# Side-chain substitutions in a nanobody against SdhE

Our target is the FAD assembly factor SdhE from Amaricoccus: MDDATRLKRLRIRAWRRGIRELDLLLGPYADAQVAVVPQTEVFERMLSENDTEVYDWFMERTSAPEEYLDLVFKIREFHGKQPIGFPQ

Our starting binder is a nanobody, numbered sequentially along its chain: QVQLQESGGGLVQAGGSLRLSCAASGSTSSVDFYGWYRQAPGKQRELVAVIMSFGAYYADSVKGRFTISRDNAKNTVYLQMDSLRPEDTAVYYCNALRGGGGRQEYWGQGTQVTVSS

The predicted pose of the binder on its target:
Amino acid sequence: MDDATRLKRLRIRAWRRGIRELDLLLGPYADAQVAVVPQTEVFERMLSENDTEVYDWFMERTSAPEEYLDLVFKIREFHGKQPIGFPQ
Amino acid sequence: QVQLQESGGGLVQAGGSLRLSCAASGSTSSVDFYGWYRQAPGKQRELVAVIMSFGAYYADSVKGRFTISRDNAKNTVYLQMDSLRPEDTAVYYCNALRGGGGRQEYWGQGTQVTVSS
């Protein structure tokens, strides 16, 4: 499988989770970052984990396994860099 | 049990601005995600923006023009829409997503935004 086809497949898998909250966490990251981040193999492994368990890692309800700690941090950081307004 | 009520829609000239509000009530403490979606006539509903405790997400079509925000004291989520275009014309819906495992999804009734050229 060539790199372009693999990356397209990873982006599709990221948006097709069993829960929509996880779609919204992983999909945008995959669209923006998967082609340029050296953790593509770790990200692919995360997509094979149980969706409810992965979601709980992002919500800090449980601790992520050590192999995923950096990736979870980077995905949360990716969303944290988006602009958020102030109410008036 | 989460109720969502949108307001702030209306008619505006292209290039103008509107601010949408979504007042949330009920069991809101367990809501992980608030979002704005929109649906134009004859099209599928599409995601516009999402806000969560650690960040936000914007659809590419609105990045740099729309900004989501939340006032926790008022349980209200806002969508500031600047540099509006005719293609932004749609009914805008507020959405709330409660908890991962026992997920429940809540929708408002929508507010019409019409952008004239």

The site combines helical target residues, including Arg20, Glu21, Leu24, Leu25, Tyr55, Met59 and His79, with the Arg61 loop and a tail running from Gln82 to Gln88. All the structures and binding outcomes here come from computation, and none has been measured. Each trial changes one binder residue in the parent, the best design so far.

## R103L

We begin in CDR3, where Arg103 touches target Ile19 and forms a salt bridge with Glu21. In the R103L variant, predicted recognition of the target about equals the parent's. Leucine contacts target Ile19 and Tyr55, perhaps making up for the lost bridge. We keep arginine.

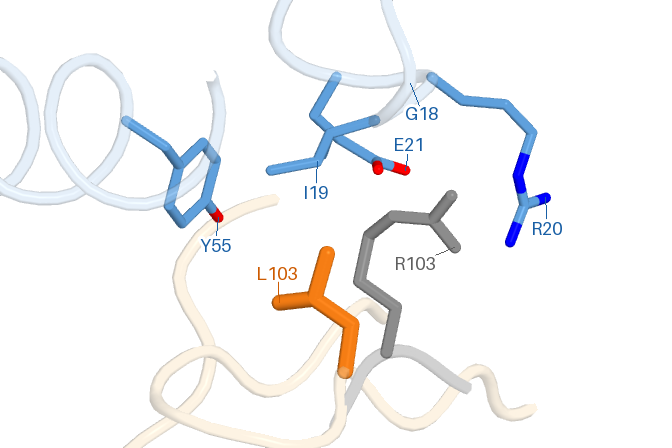
R103L near target Ile19, Glu21 and Tyr55, with the old side chain gray, the new one orange and target residues blue. In every panel, a dashed line is a polar contact in that particular model; the description keeps to bonds found in a majority of the models.

## G101S

Gly101, also in CDR3, has no steady target contact. With G101S engineered in, the target is expected to find the binder a tighter partner. Serine only grazes target Thr52 and Asp56, but binder Tyr37 and Arg98 now rest against target Arg20 and Arg61, respectively. The benefit may be indirect, through loop shape. We carry G101S forward.

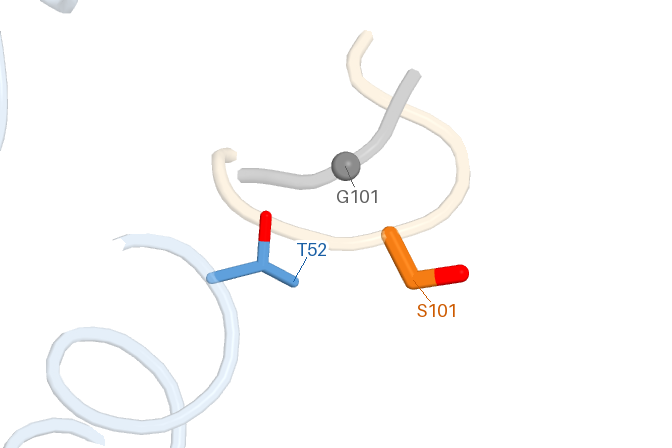
G101S beside target Thr52.

## R98G

Arg98 in CDR3 lies against target Arg61, despite their like charges. The model says R98G weakens the interface. Glycine barely reaches target Glu21, and binder Gly99 loses its backbone hydrogen bonds to target Tyr55 and Arg61. Packing and loop support probably outweigh any repulsion, and Arg98 stays.

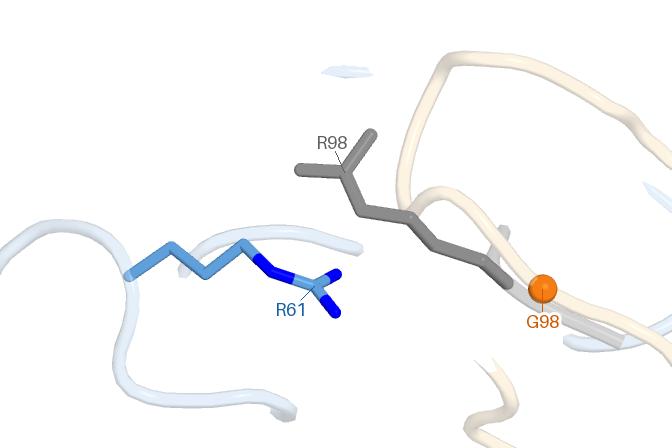
R98G beside target Arg61.

## F33N

In CDR1, Phe33 nestles among target Glu21, Leu25, Tyr55 and Met59. In silico, F33N should lower affinity sharply. Asparagine hydrogen-bonds to target Arg20 and Tyr55, but the pose shifts and binder Phe54 loses its backbone bond to target Gly80. A small polar group seems a poor filler for this largely nonpolar pocket, so we discard it.

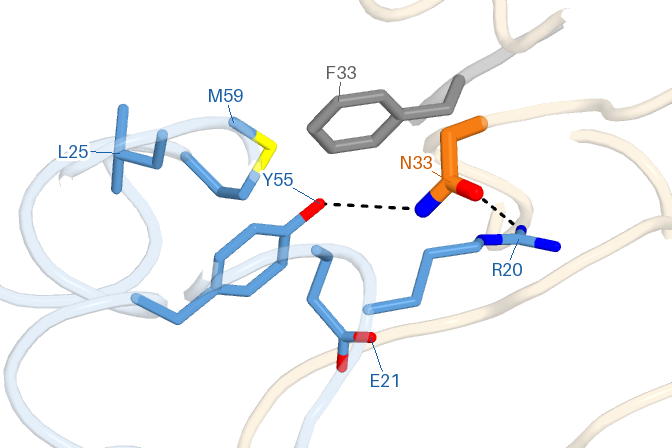
F33N among target Arg20, Glu21, Leu25, Tyr55 and Met59.

## V50G

Val50 in CDR2 touches target Leu24. The V50G mutant is predicted to lose much of its affinity, and no reliable pose emerges. Removing the side chain may leave a cavity or loosen the strand supporting CDR2. Valine stays.

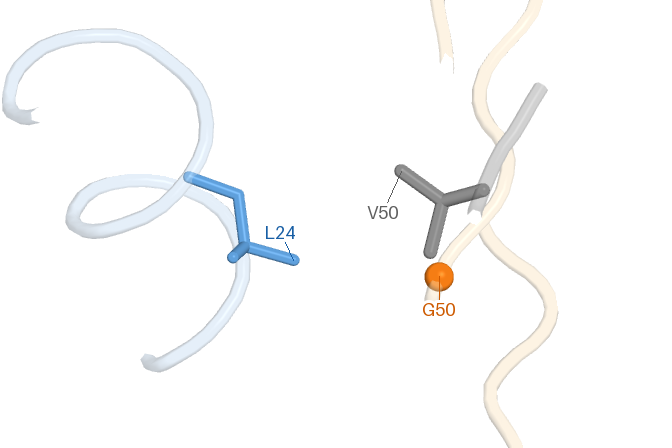
V50G beside target Leu24.

## F33M

Back to Phe33 and its pocket of target Glu21, Leu25, Tyr55 and Met59. In the F33M variant, modelled recognition improves over the parent. Methionine keeps all those partners except Met59. The contacts don't explain the gain, though a flexible nonpolar chain may fit more comfortably than either a ring or asparagine. F33M joins the parent.

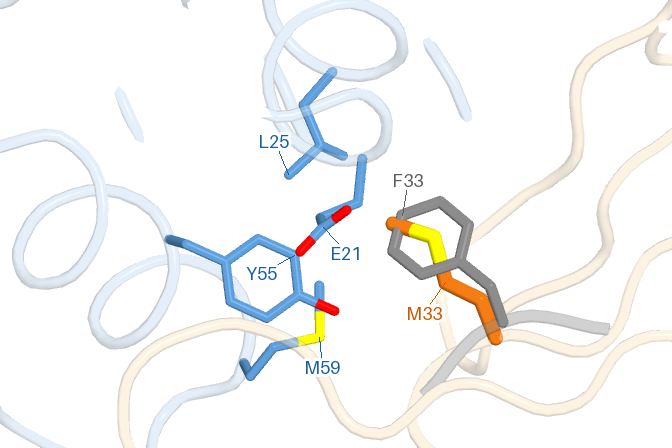
F33M among target Glu21, Leu25, Tyr55 and Met59.

## R98Y

Arg98 still leans on target Arg61. Given R98Y, the target should, by prediction, find an essentially unchanged partner. Tyrosine preserves that packing without the charge. Taken with the glycine result, this suggests that bulk matters more than charge here. We keep the parent.

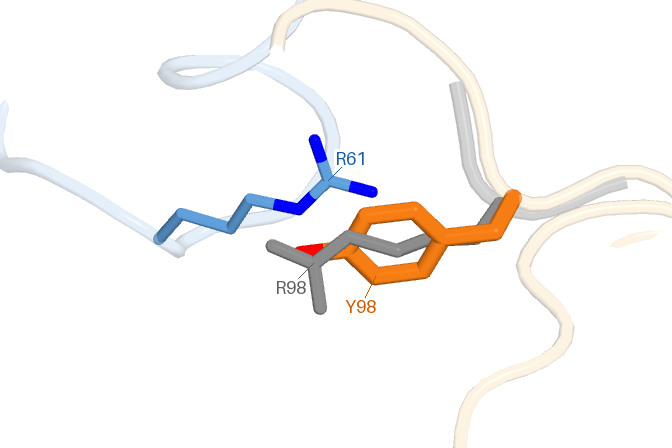
R98Y beside target Arg61.

## D32W

Asp32 in CDR1 hydrogen-bonds to target Tyr55, touches Met59 and forms a salt bridge with Arg61. The model says D32W severely weakens the interface, and it cannot place the binder with confidence. The large indole probably crowds this spot while sacrificing its polar contacts. Aspartate stays.

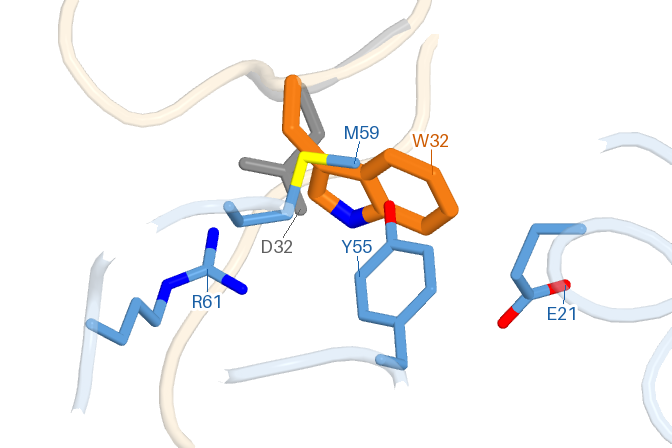
D32W laid onto the parent's pose, with target Glu21, Tyr55, Met59 and Arg61.

## G100R

Gly100 in CDR3 brushes target Glu21, Thr52, Tyr55 and Asp56. In silico, G100R should greatly lower affinity, and no dependable pose is found. Despite the nearby acids, the loop may lack room for arginine or need glycine's backbone freedom. We leave it behind.

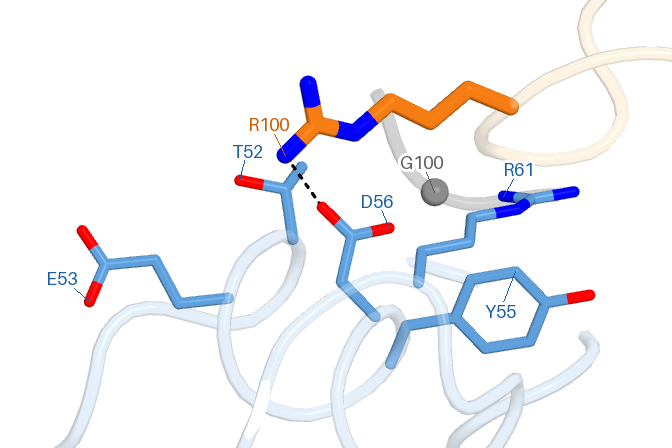
G100R near target Thr52, Glu53, Tyr55, Asp56 and Arg61.

## A56I

Ala56 in CDR2 makes a backbone hydrogen bond with target His79 and touches Ile84. The prediction classes A56I as strongly affinity-reducing. Isoleucine makes only glancing contacts, and binder Arg19 and Ile51 lose target Gln88 and Ile84, respectively. The branched side chain likely displaces the target's tail, so alanine stays.

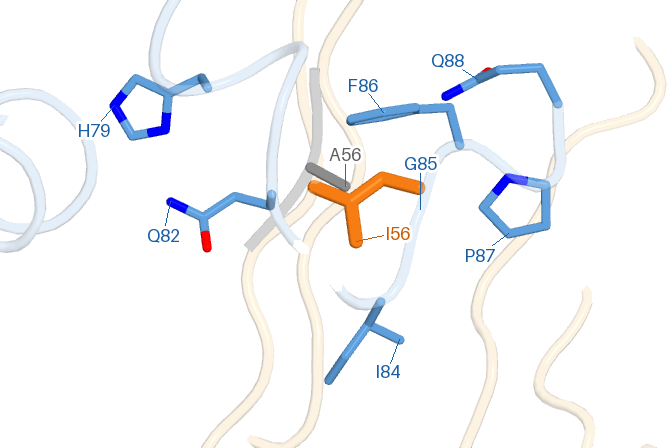
A56I near target His79, Gln82, Ile84, Gly85 and Phe86.

## F54P

Phe54 in CDR2 sits against target Leu25, Met59, Arg76 and His79, with a backbone hydrogen bond to Gly80. In the F54P variant, computed recognition is far poorer than the parent's. Proline retains only Arg76 and His79, and binder Ala56 loses its backbone bond to target His79. Lacking both the aromatic ring and an amide hydrogen, proline probably disrupts packing and backbone pairing together. We discard it.

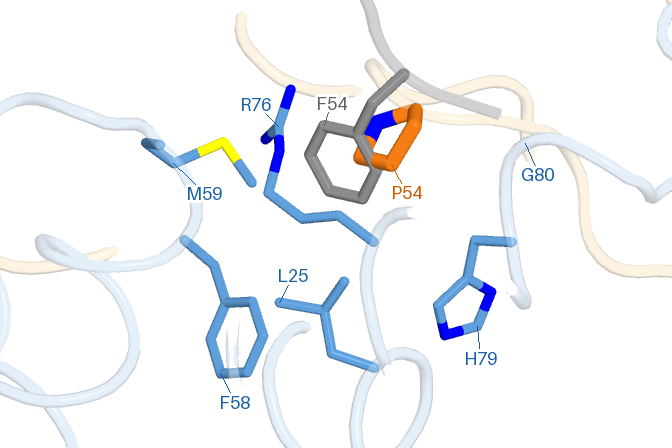
F54P among target Leu25, Phe58, Met59, Arg76, His79 and Gly80.

## G99V

Gly99 in CDR3 hydrogen-bonds through its backbone to target Arg61. With G99V, the target is predicted to find a much looser partner, and the pose becomes uncertain. Branched valine may forbid the turn this loop needs. Glycine stays.

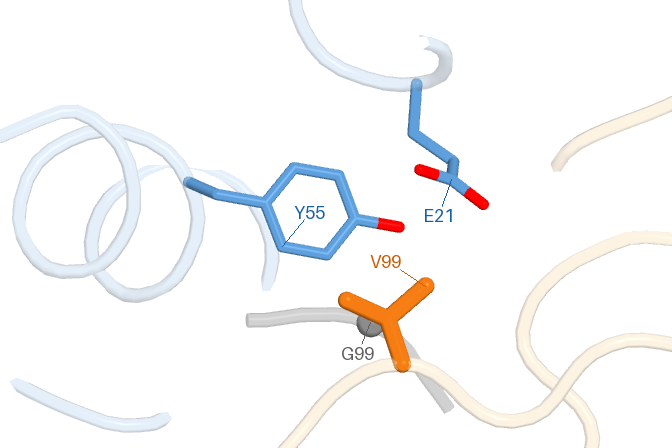
G99V near target Glu21 and Tyr55.

## Y57H

Tyr57 in CDR2 rests on target Leu24 and Pro28. The model says Y57H leaves the interface about as strong as before. Histidine keeps Pro28 but loses Leu24, suggesting that tyrosine's full ring is dispensable. The parent stands.

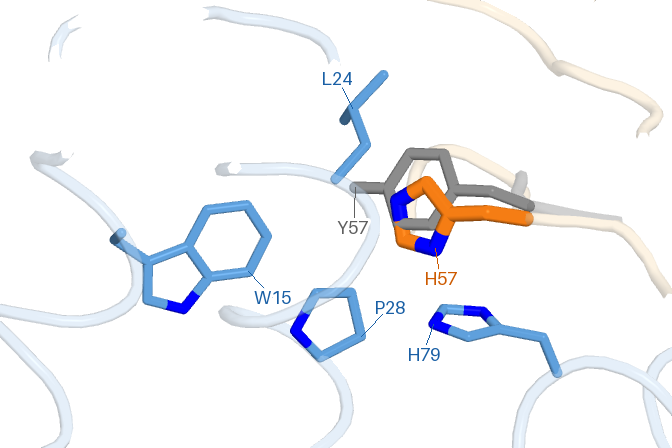
Y57H near target Trp15, Leu24, Pro28 and His79.

## V50I

In this parent, Val50 only skims target Leu24. In silico, V50I should hardly alter affinity. Isoleucine meets Leu24 more fully, to no evident benefit. Given the glycine result, a branched nonpolar residue seems useful here, and valine is enough. We keep it.

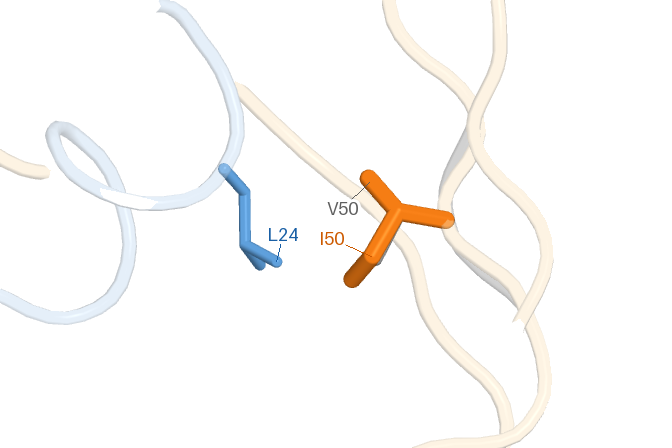
V50I beside target Leu24.

## Y57I

We return to Tyr57, on target Leu24 and Pro28. The prediction classes Y57I as affinity-enhancing. Isoleucine keeps Leu24 and trades Pro28 for His79, while binder Gly100 and Ser101 gain backbone hydrogen bonds to target Glu21 and Asp56, respectively. A compact aliphatic group may let the binder settle better than either ring does. We carry Y57I forward.

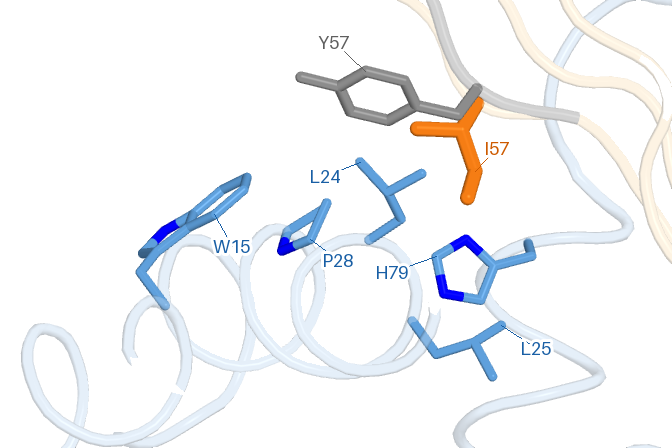
Y57I among target Trp15, Leu24, Leu25, Pro28 and His79.

## R103N

Arg103 forms its salt bridge with target Glu21, close to the like-charged Arg20. In the R103N variant, predicted recognition falls far below the parent's. Asparagine contacts only target Ile19, and binder Met33 and Arg98 lose target Tyr55 and Arg61, respectively. Leucine was tolerated in an earlier parent, so asparagine may fall short by offering neither the bridge nor enough nonpolar surface. Arginine stays.

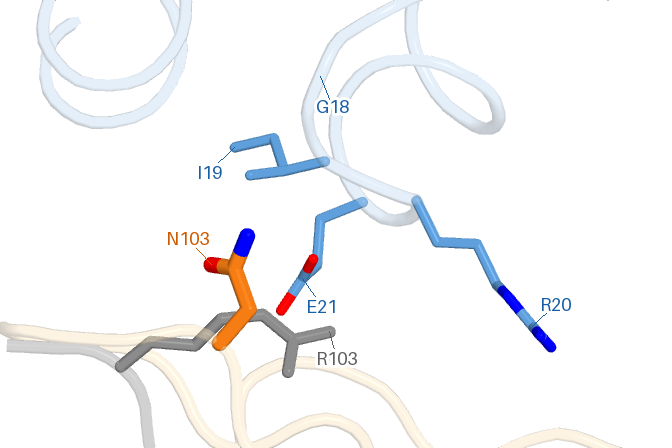
R103N near target Ile19, Arg20 and Glu21.

## F54K

Phe54 still contacts target Leu25, Met59, Arg76, His79 and Gly80. With F54K, the target is expected to find a far looser partner, and no trustworthy pose results. Lysine would bring positive charge into a largely nonpolar pocket beside Arg76 and, like proline, it lacks the aromatic face. We keep phenylalanine.

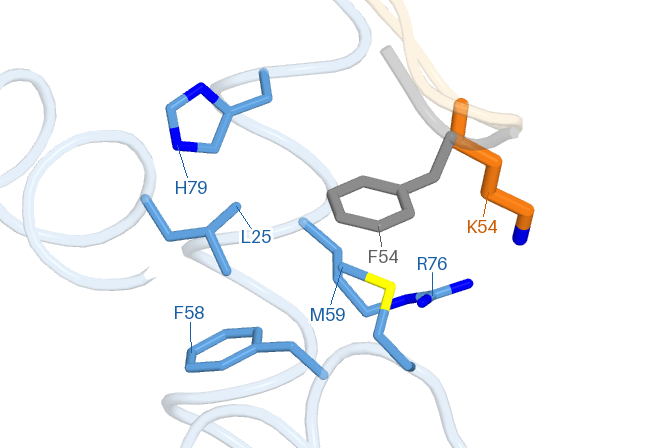
F54K laid onto the parent's pose, with target Leu25, Phe58, Met59, Arg76 and His79.

## D32Q

Asp32 engages target Tyr55 and Met59 and pairs its charge with Arg61. The model says D32Q leaves binding essentially intact. Glutamine loses the salt bridge but keeps the Tyr55 hydrogen bond and the packing. Set against tryptophan, this suggests that modest size and hydrogen bonding matter more than charge. The parent stands.

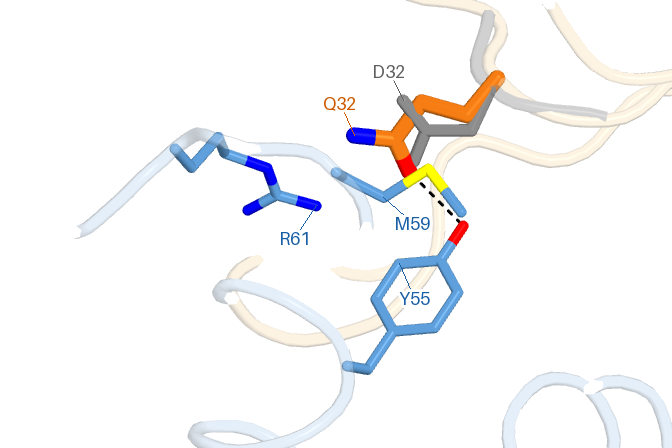
D32Q beside target Tyr55, Met59 and Arg61.

## The resulting design

The best design combines G101S, F33M and Y57I. It is predicted to bind far better than the start, with a confidently modelled interface.

Its sequence is: QVQLQESGGGLVQAGGSLRLSCAASGSTSSVDMYGWYRQAPGKQRELVAVIMSFGAIYADSVKGRFTISRDNAKNTVYLQMDSLRPEDTAVYYCNALRGGSGRQEYWGQGTQVTVSS

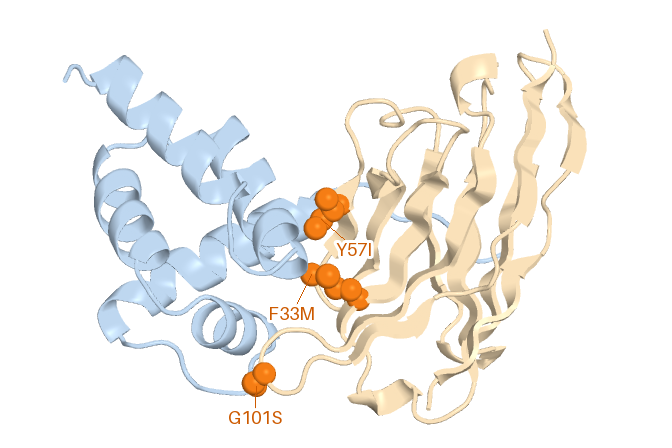
The whole final complex, with the target pale blue, the binder pale orange and side chains that differ from the start as orange spheres.

## What this target wants

The predictions favor a nonpolar center over target Leu24, Leu25, Tyr55 and Met59. On the binder, that means methionine at 33, phenylalanine at 54, isoleucine at 57 and valine or isoleucine at 50. A small residue at 56 suits backbone pairing with target His79 and leaves room for the target's tail to lie along the framework.

Around that center, they favor a modest hydrogen-bonding side chain at binder position 32, facing target Tyr55. CDR3 does best with bulk at 98, glycines at 99 and 100, serine at 101, and arginine or perhaps leucine at 103. Binder Tyr37 and Glu105 engage target Arg20, though neither is varied here.

They argue against asparagine at 33 or 103, proline or lysine at 54, glycine at 50 or 98, and large or branched replacements at 32, 56, 99 and 100. Throughout, fit appears to count for more than any single salt bridge.